The binder covered a broad, largely nonpolar surface of a bacterial asparagine--tRNA ligase, formed by helices, strands and loops and dotted with charged side chains. The starting design was a 67-residue minibinder with two helices.

Target sequence, possibly a single domain of the enzyme: MTAHIRPFTPADLDALIALTLAAFEPVFVSFERIDYTDAIGLLQKSGRKFEFPVEWGLDLQTEQHLCVAEADGKIAGFIAYEFHEDETGEVYFLAVHPEYQNQGIGTELNLFALDRLKEGGAKLAVVATGGDESHAPARRSYEKAGYTGLPLVRYYKYL

Starting binder sequence: SKLEEVESLHEMFKRLAKLLPLILKIIEKDGGEEMEKKKENIRKLLQSVIEMASIPEAKIEIIKANQ

On the binder's first helix, Phe13 lay against target Phe31 and Tyr36, Leu19 against target Leu66 and Phe93, and Ile26 against target Phe8 and Pro10. The second helix ran from target Leu13 past Phe50 to Tyr158.

All structures and binding outcomes here were predicted by computation, and none came from an assay. Each step made replacements in the reference, meaning the best design up to that point, and was compared with it.

## Step 1: I26N/I42T/E51M

I26N/I42T/E51M was strongly disfavored by the calculation. The variant could not be placed reliably, so its contacts were unknown. Binder Ile26 had rested on target Phe8, Pro10, Glu63 and Leu66, and binder Ile42 on target Leu13. Making both isoleucines polar may have undermined this mostly hydrophobic packing. The starting design remained the reference.

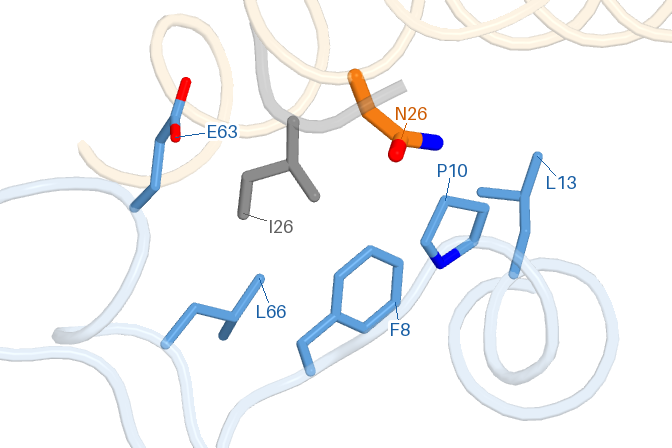
I26N, laid onto the earlier pose, with the old side chain gray, the new one orange, and target Phe8, Pro10, Leu13, Glu63 and Leu66 blue. The close-ups each come from a single predicted structure, whose polar contacts are dashed; the description keeps to bonds found in a majority of the models.

## Step 2: L19Y/L45Y/Q47T

The predicted effect of L19Y/L45Y/Q47T was strongly negative, again leaving no dependable pose. Binder Leu45 and Gln47 had made little or no contact, whereas Leu19 had sat against target Leu66 and Phe93. Tyrosine's larger ring and hydroxyl may have fitted poorly there, although that replacement was not tested alone.

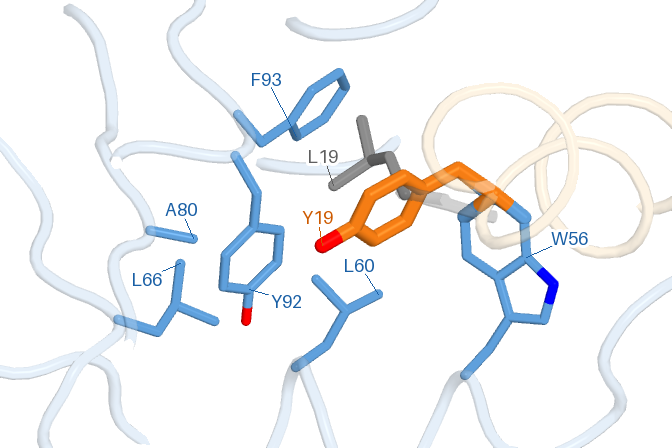
L19Y among target Trp56, Leu60, Leu66, Ala80, Tyr92 and Phe93.

## Step 3: P21F/L45F

P21F/L45F was strongly favored by the calculation and became the reference. Binder Phe45 reached target Leu21 and Phe28, where leucine had held no steady contact, and binder position 21 moved from target Phe52 to Leu58. The pose shifted, bringing binder Phe13 onto target Phe28 and binder Leu16 onto target Phe24. Filling a hydrophobic gap and removing a helix-distorting proline were both plausible causes.

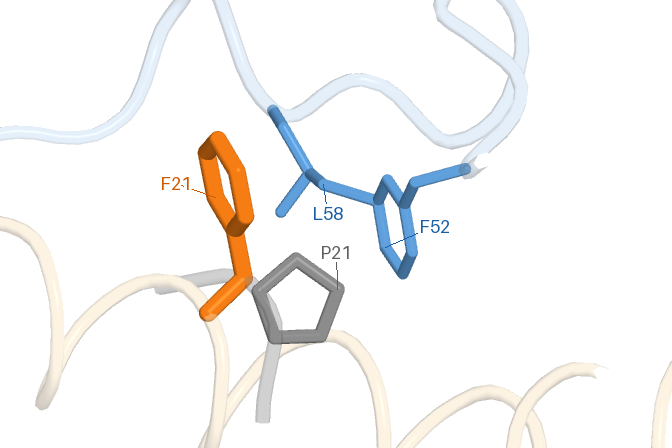
P21F beside target Phe52 and Leu58.

## Step 4: K2E/M12Q/K59F

K2E/M12Q/K59F was predicted to be beneficial and was carried forward. Binder Lys59 had only grazed target Ala39 and Leu42, but phenylalanine settled against target Ile34 and Tyr36. Binder Glu2 and Glu5 also met that isoleucine, while Gln12 kept target Phe24 and Val27 but lost His135. Better coverage of the nonpolar loop residues probably outweighed the losses, which included a salt bridge to target Arg154.

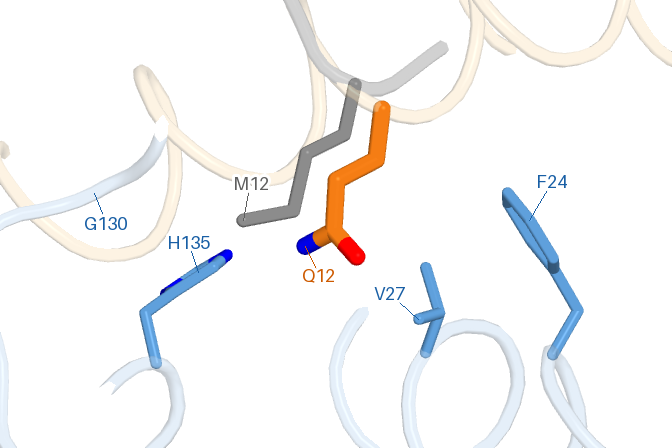
M12Q near target Phe24, Val27, Gly130 and His135.

## Step 5: I26L/E51M

I26L/E51M was predicted to be neutral and was not kept. Binder Leu26 retained target Phe8 and Leu66, and binder Met51 lay on target Phe50 as glutamate had. Either aliphatic isomer appeared to suit position 26, and E51M now seemed an unlikely cause of the loss in step 1.

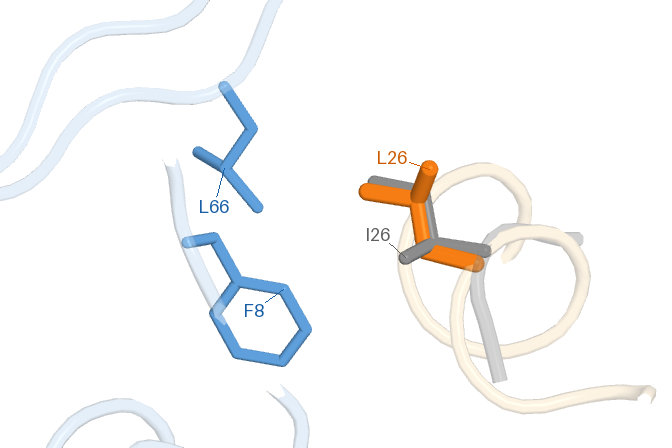
I26L with target Phe8 and Leu66.

## Step 6: F21K/F59Q

The calculation neither favored nor disfavored F21K/F59Q, so the reference stood. Binder Lys21 kept target Phe52 but not Leu58, and binder Gln59 kept target Tyr36 while trading Ile34 for Ala39. Long polar side chains can pack through their methylene groups, which may explain why neither ring seemed essential.

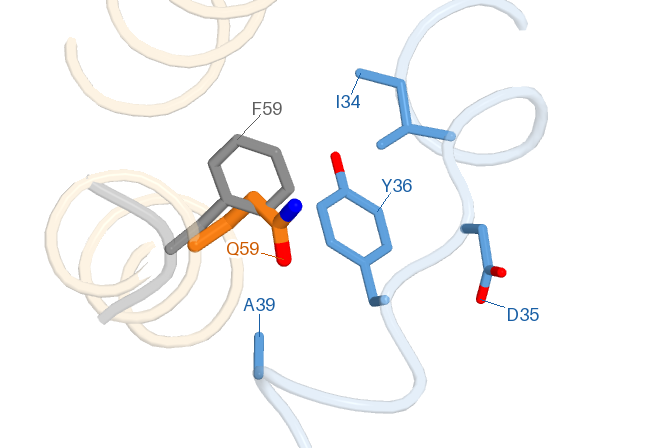
F59Q beside target Ile34, Asp35, Tyr36 and Ala39.

## Step 7: E61D/K64A

For E61D/K64A the predicted effect was neutral, and neither replacement was retained. Binder Glu61 had brushed target Leu42, and binder Lys64 had leaned on target Tyr156. Neither shorter side chain held a steady contact, suggesting that these interactions had contributed little.

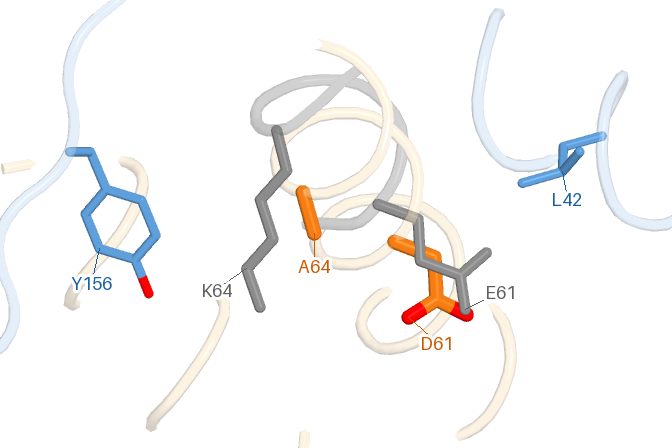
E61D and K64A with target Leu42 and Tyr156.

## Step 8: L16V/I27Y/I63V

L16V/I27Y/I63V was predicted to be deleterious and was dropped. Binder Val16 touched target Thr20 and Phe24 but no longer reached Phe93, and binder Val63 kept only a marginal contact with target Tyr158. Binder Tyr27 stayed on target Phe8 and Pro10. Shortening two hydrophobic side chains may have loosened the packing, and valine also supports a helix less well than leucine.

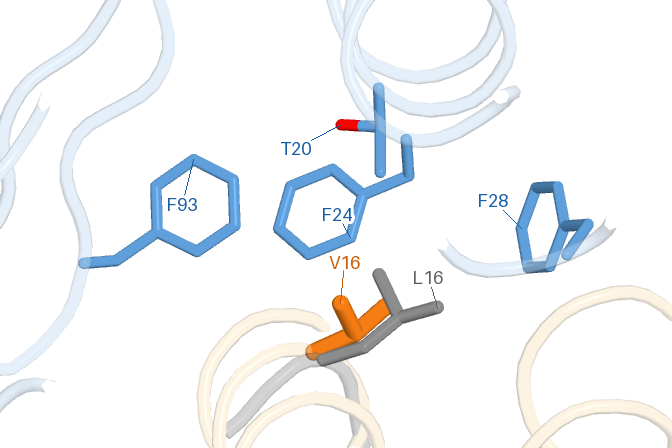
L16V among target Thr20, Phe24, Phe28 and Phe93.

## Step 9: L19E/M52I

The calculation strongly disfavored L19E/M52I. Binder Glu19 formed a hydrogen bond to target Tyr92 but gave up leucine's contacts with target Leu66, Phe78 and Phe93. The binder's N-terminal residues also left target Ile34. Since binder Ile52 preserved contact with target Phe28 and Phe31, the likelier cause was a carboxylate in a hydrophobic site, where one hydrogen bond would hardly repay the loss of hydration.

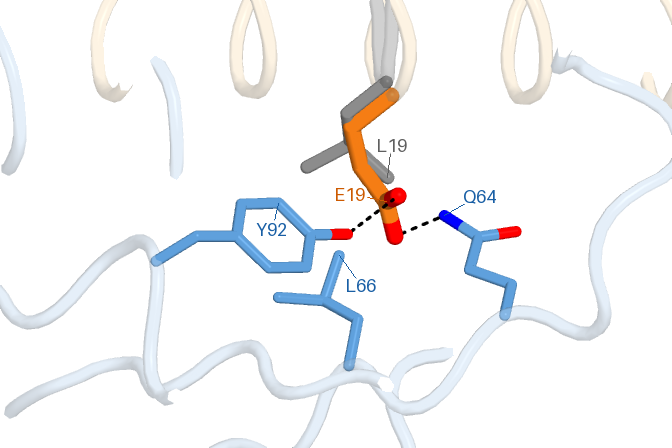
L19E, with the old binder laid onto the new pose, near target Gln64, Leu66 and Tyr92.

## Step 10: Q12L/F21K/N41D

Q12L/F21K/N41D was predicted to be neutral, leaving the reference unchanged. Binder Leu12 covered target Phe24 and Val27 as glutamine had, and binder position 41 still had no steady partner. Binder Lys21 met target Phe52 and Leu60. This second tolerated F21K suggested that the gain in step 3 owed more to Phe45 or to removing proline than to a ring at position 21.

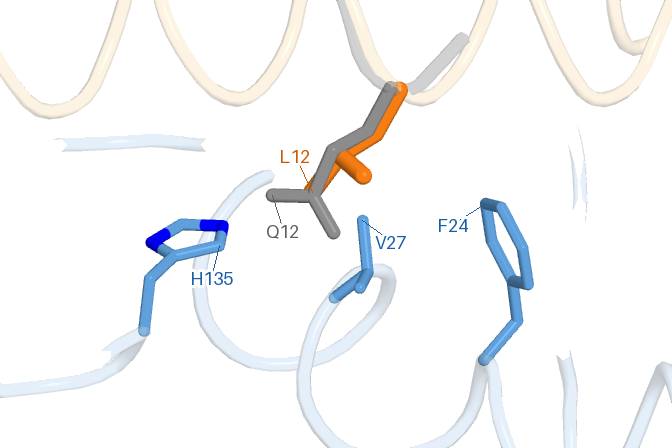
Q12L near target Phe24, Val27 and His135.

## Step 11: E5G/L20Y/L46K

The predicted effect of E5G/L20Y/L46K was negative. Glycine removed binder Glu5's salt bridge to target Arg33 and its contact with target Ile34. Binder Tyr20 reached target Phe52, which binder position 46 still touched, and the pose shifted, taking binder Gln12 and Phe13 off target Val27. Glycine's flexibility, tyrosine's bulk or lysine's charge could each have contributed.

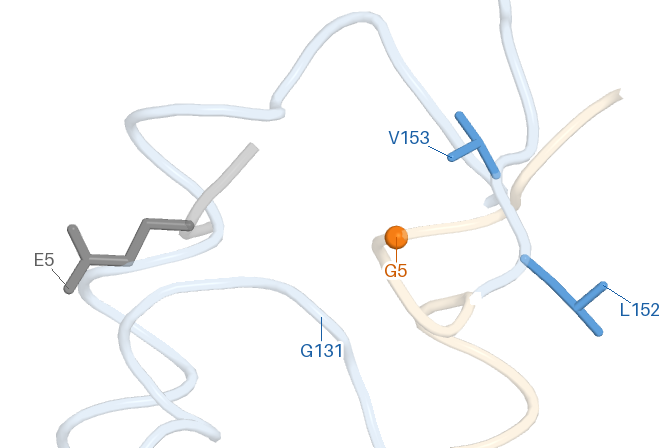
E5G, with the old binder laid onto the new pose, near target Gly131, Leu152 and Val153.

## Step 12: L3F/L19Q/E51K

L3F/L19Q/E51K was predicted to be strongly deleterious, and no reliable binding arrangement emerged. In the reference, binder Leu3 had contacted target Tyr156, and binder Glu51 target Phe50. Although those replacements could have mattered, the resemblance to step 9 suggested that the site around binder Leu19 resisted even an uncharged polar group.

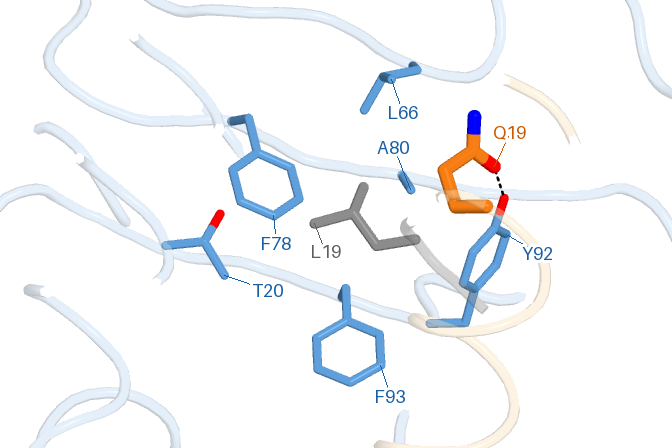
L19Q among target Thr20, Leu66, Phe78, Ala80, Tyr92 and Phe93.

## Step 13: I62N/Q67F

I62N/Q67F had a neutral predicted effect and was set aside. Binder Asn62 kept target Leu42 but lost Asp38 and Ala39, while binder Phe67 lay on target Tyr158, where glutamine had only skimmed Lys157. The changes may have offset each other, or both may have been minor.

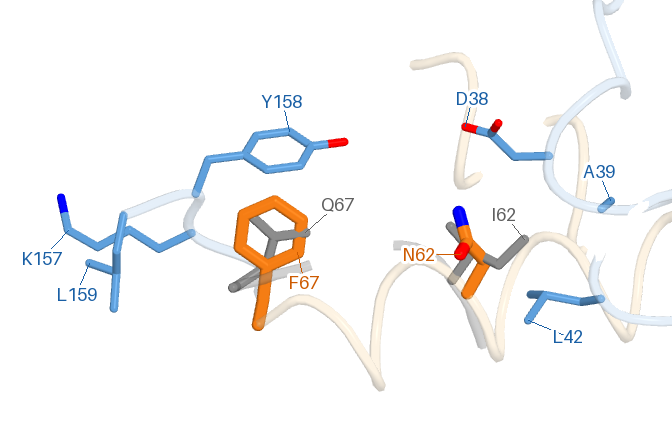
I62N and Q67F with target Asp38, Ala39, Leu42, Lys157, Tyr158 and Leu159.

## Step 14: L19W/K38T/I62F

L19W/K38T/I62F was disfavored by the calculation. Binder Trp19 kept target Leu66 and Phe93, spread onto Leu16, Ala80 and Tyr92, and hydrogen-bonded to Thr20. However, binder Leu16 lost target Phe93, binder Thr38 lacked lysine's salt bridge to target Asp14, and binder Phe62 lost target Ala39. The large indole may have displaced its neighbors, though the missing salt bridge was another possible cause.

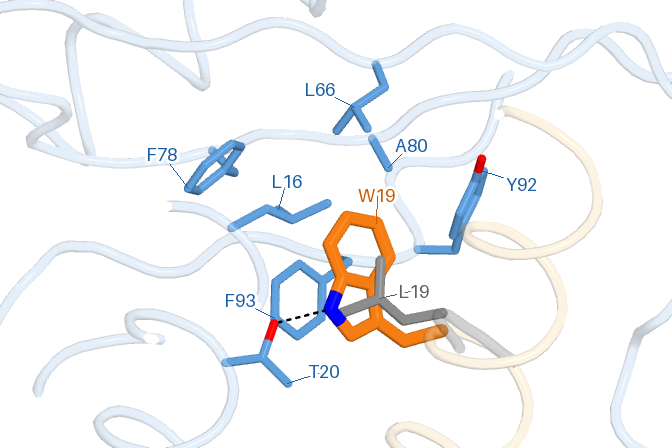
L19W among target Leu16, Thr20, Leu66, Phe78, Ala80, Tyr92 and Phe93.

## Step 15: R15L/I23W/D30I

For R15L/I23W/D30I the predicted effect was negative. Binder Trp23 extended from target Leu16 to Leu13, Ile17, Thr20 and Phe78, but binder Leu19 lost target Leu66. Binder Leu15 added aromatic contacts while forfeiting arginine's hydrogen bond to the backbone of target Ala128, and binder Ile30 stayed on target Pro10. Added bulk may again have disturbed existing packing, possibly compounded by the lost hydrogen bond.

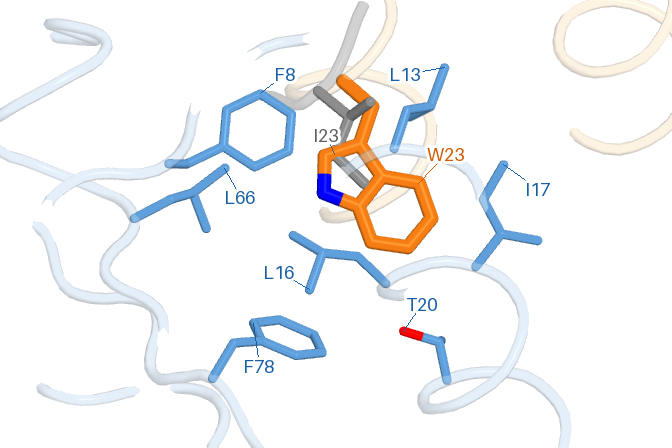
I23W among target Phe8, Leu13, Leu16, Ile17, Thr20, Leu66 and Phe78.

## Step 16: H10F/I42T/P56A

The predicted effect of H10F/I42T/P56A was positive, and the variant became the reference. Binder His10 had lacked a steady contact, but Phe10 packed against target Trp56, which also gained a hydrogen bond from binder Glu57. Binder Ala56 lost proline's contact with target Phe31, and binder Thr42 only grazed target Leu13 and Ile17. Aromatic packing and a more regular second helix were both plausible benefits. With I42T tolerated here, I26N became the likeliest cause of the loss in step 1.

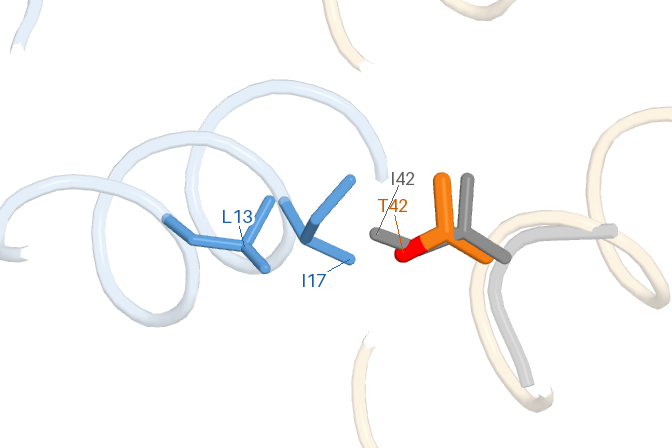
I42T beside target Leu13 and Ile17.

## The resulting design and its interface

The best design came from step 16 and was strongly favored by the calculation over the start, with a confidently predicted interface. It carried K2E/H10F/M12Q/P21F/I42T/L45F/P56A/K59F.

Final binder sequence: SELEEVESLFEQFKRLAKLLFLILKIIEKDGGEEMEKKKENTRKFLQSVIEMASIAEAFIEIIKANQ

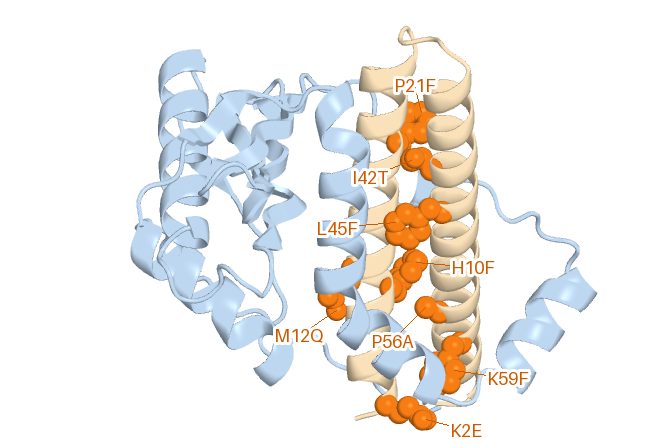
The final complex, with the target pale blue, the binder pale orange and side chains that differ from the start as orange spheres.

The predictions favored a closely fitted hydrophobic face on the binder's first helix, although grouped replacements made each position's role an inference. They favored leucine at position 19 against target Leu66, Phe78 and Phe93, leucine at 16 against target Phe24, Phe28 and Phe93, and isoleucine or leucine at 26 against target Phe8 and Leu66.

Aromatic rings were favored where they created a missing contact, with binder Phe45 on target Leu21 and Phe28 and binder Phe10 on target Trp56. Both gains coincided with removing a helical proline. The favored design also retained salt bridges from binder Glu7, Lys18 and Lys38 to target Arg154, Glu82 and Asp14, respectively. Binder positions 12, 21, 51 and 59 accepted polar or nonpolar side chains.

The predictions argued most strongly against polar or charged groups at binder position 19, and probably against a polar group at 26. They also disfavored designs with valine at 16, glycine at 5, or tryptophan at 19 or 23, even though tryptophan touched more of the target.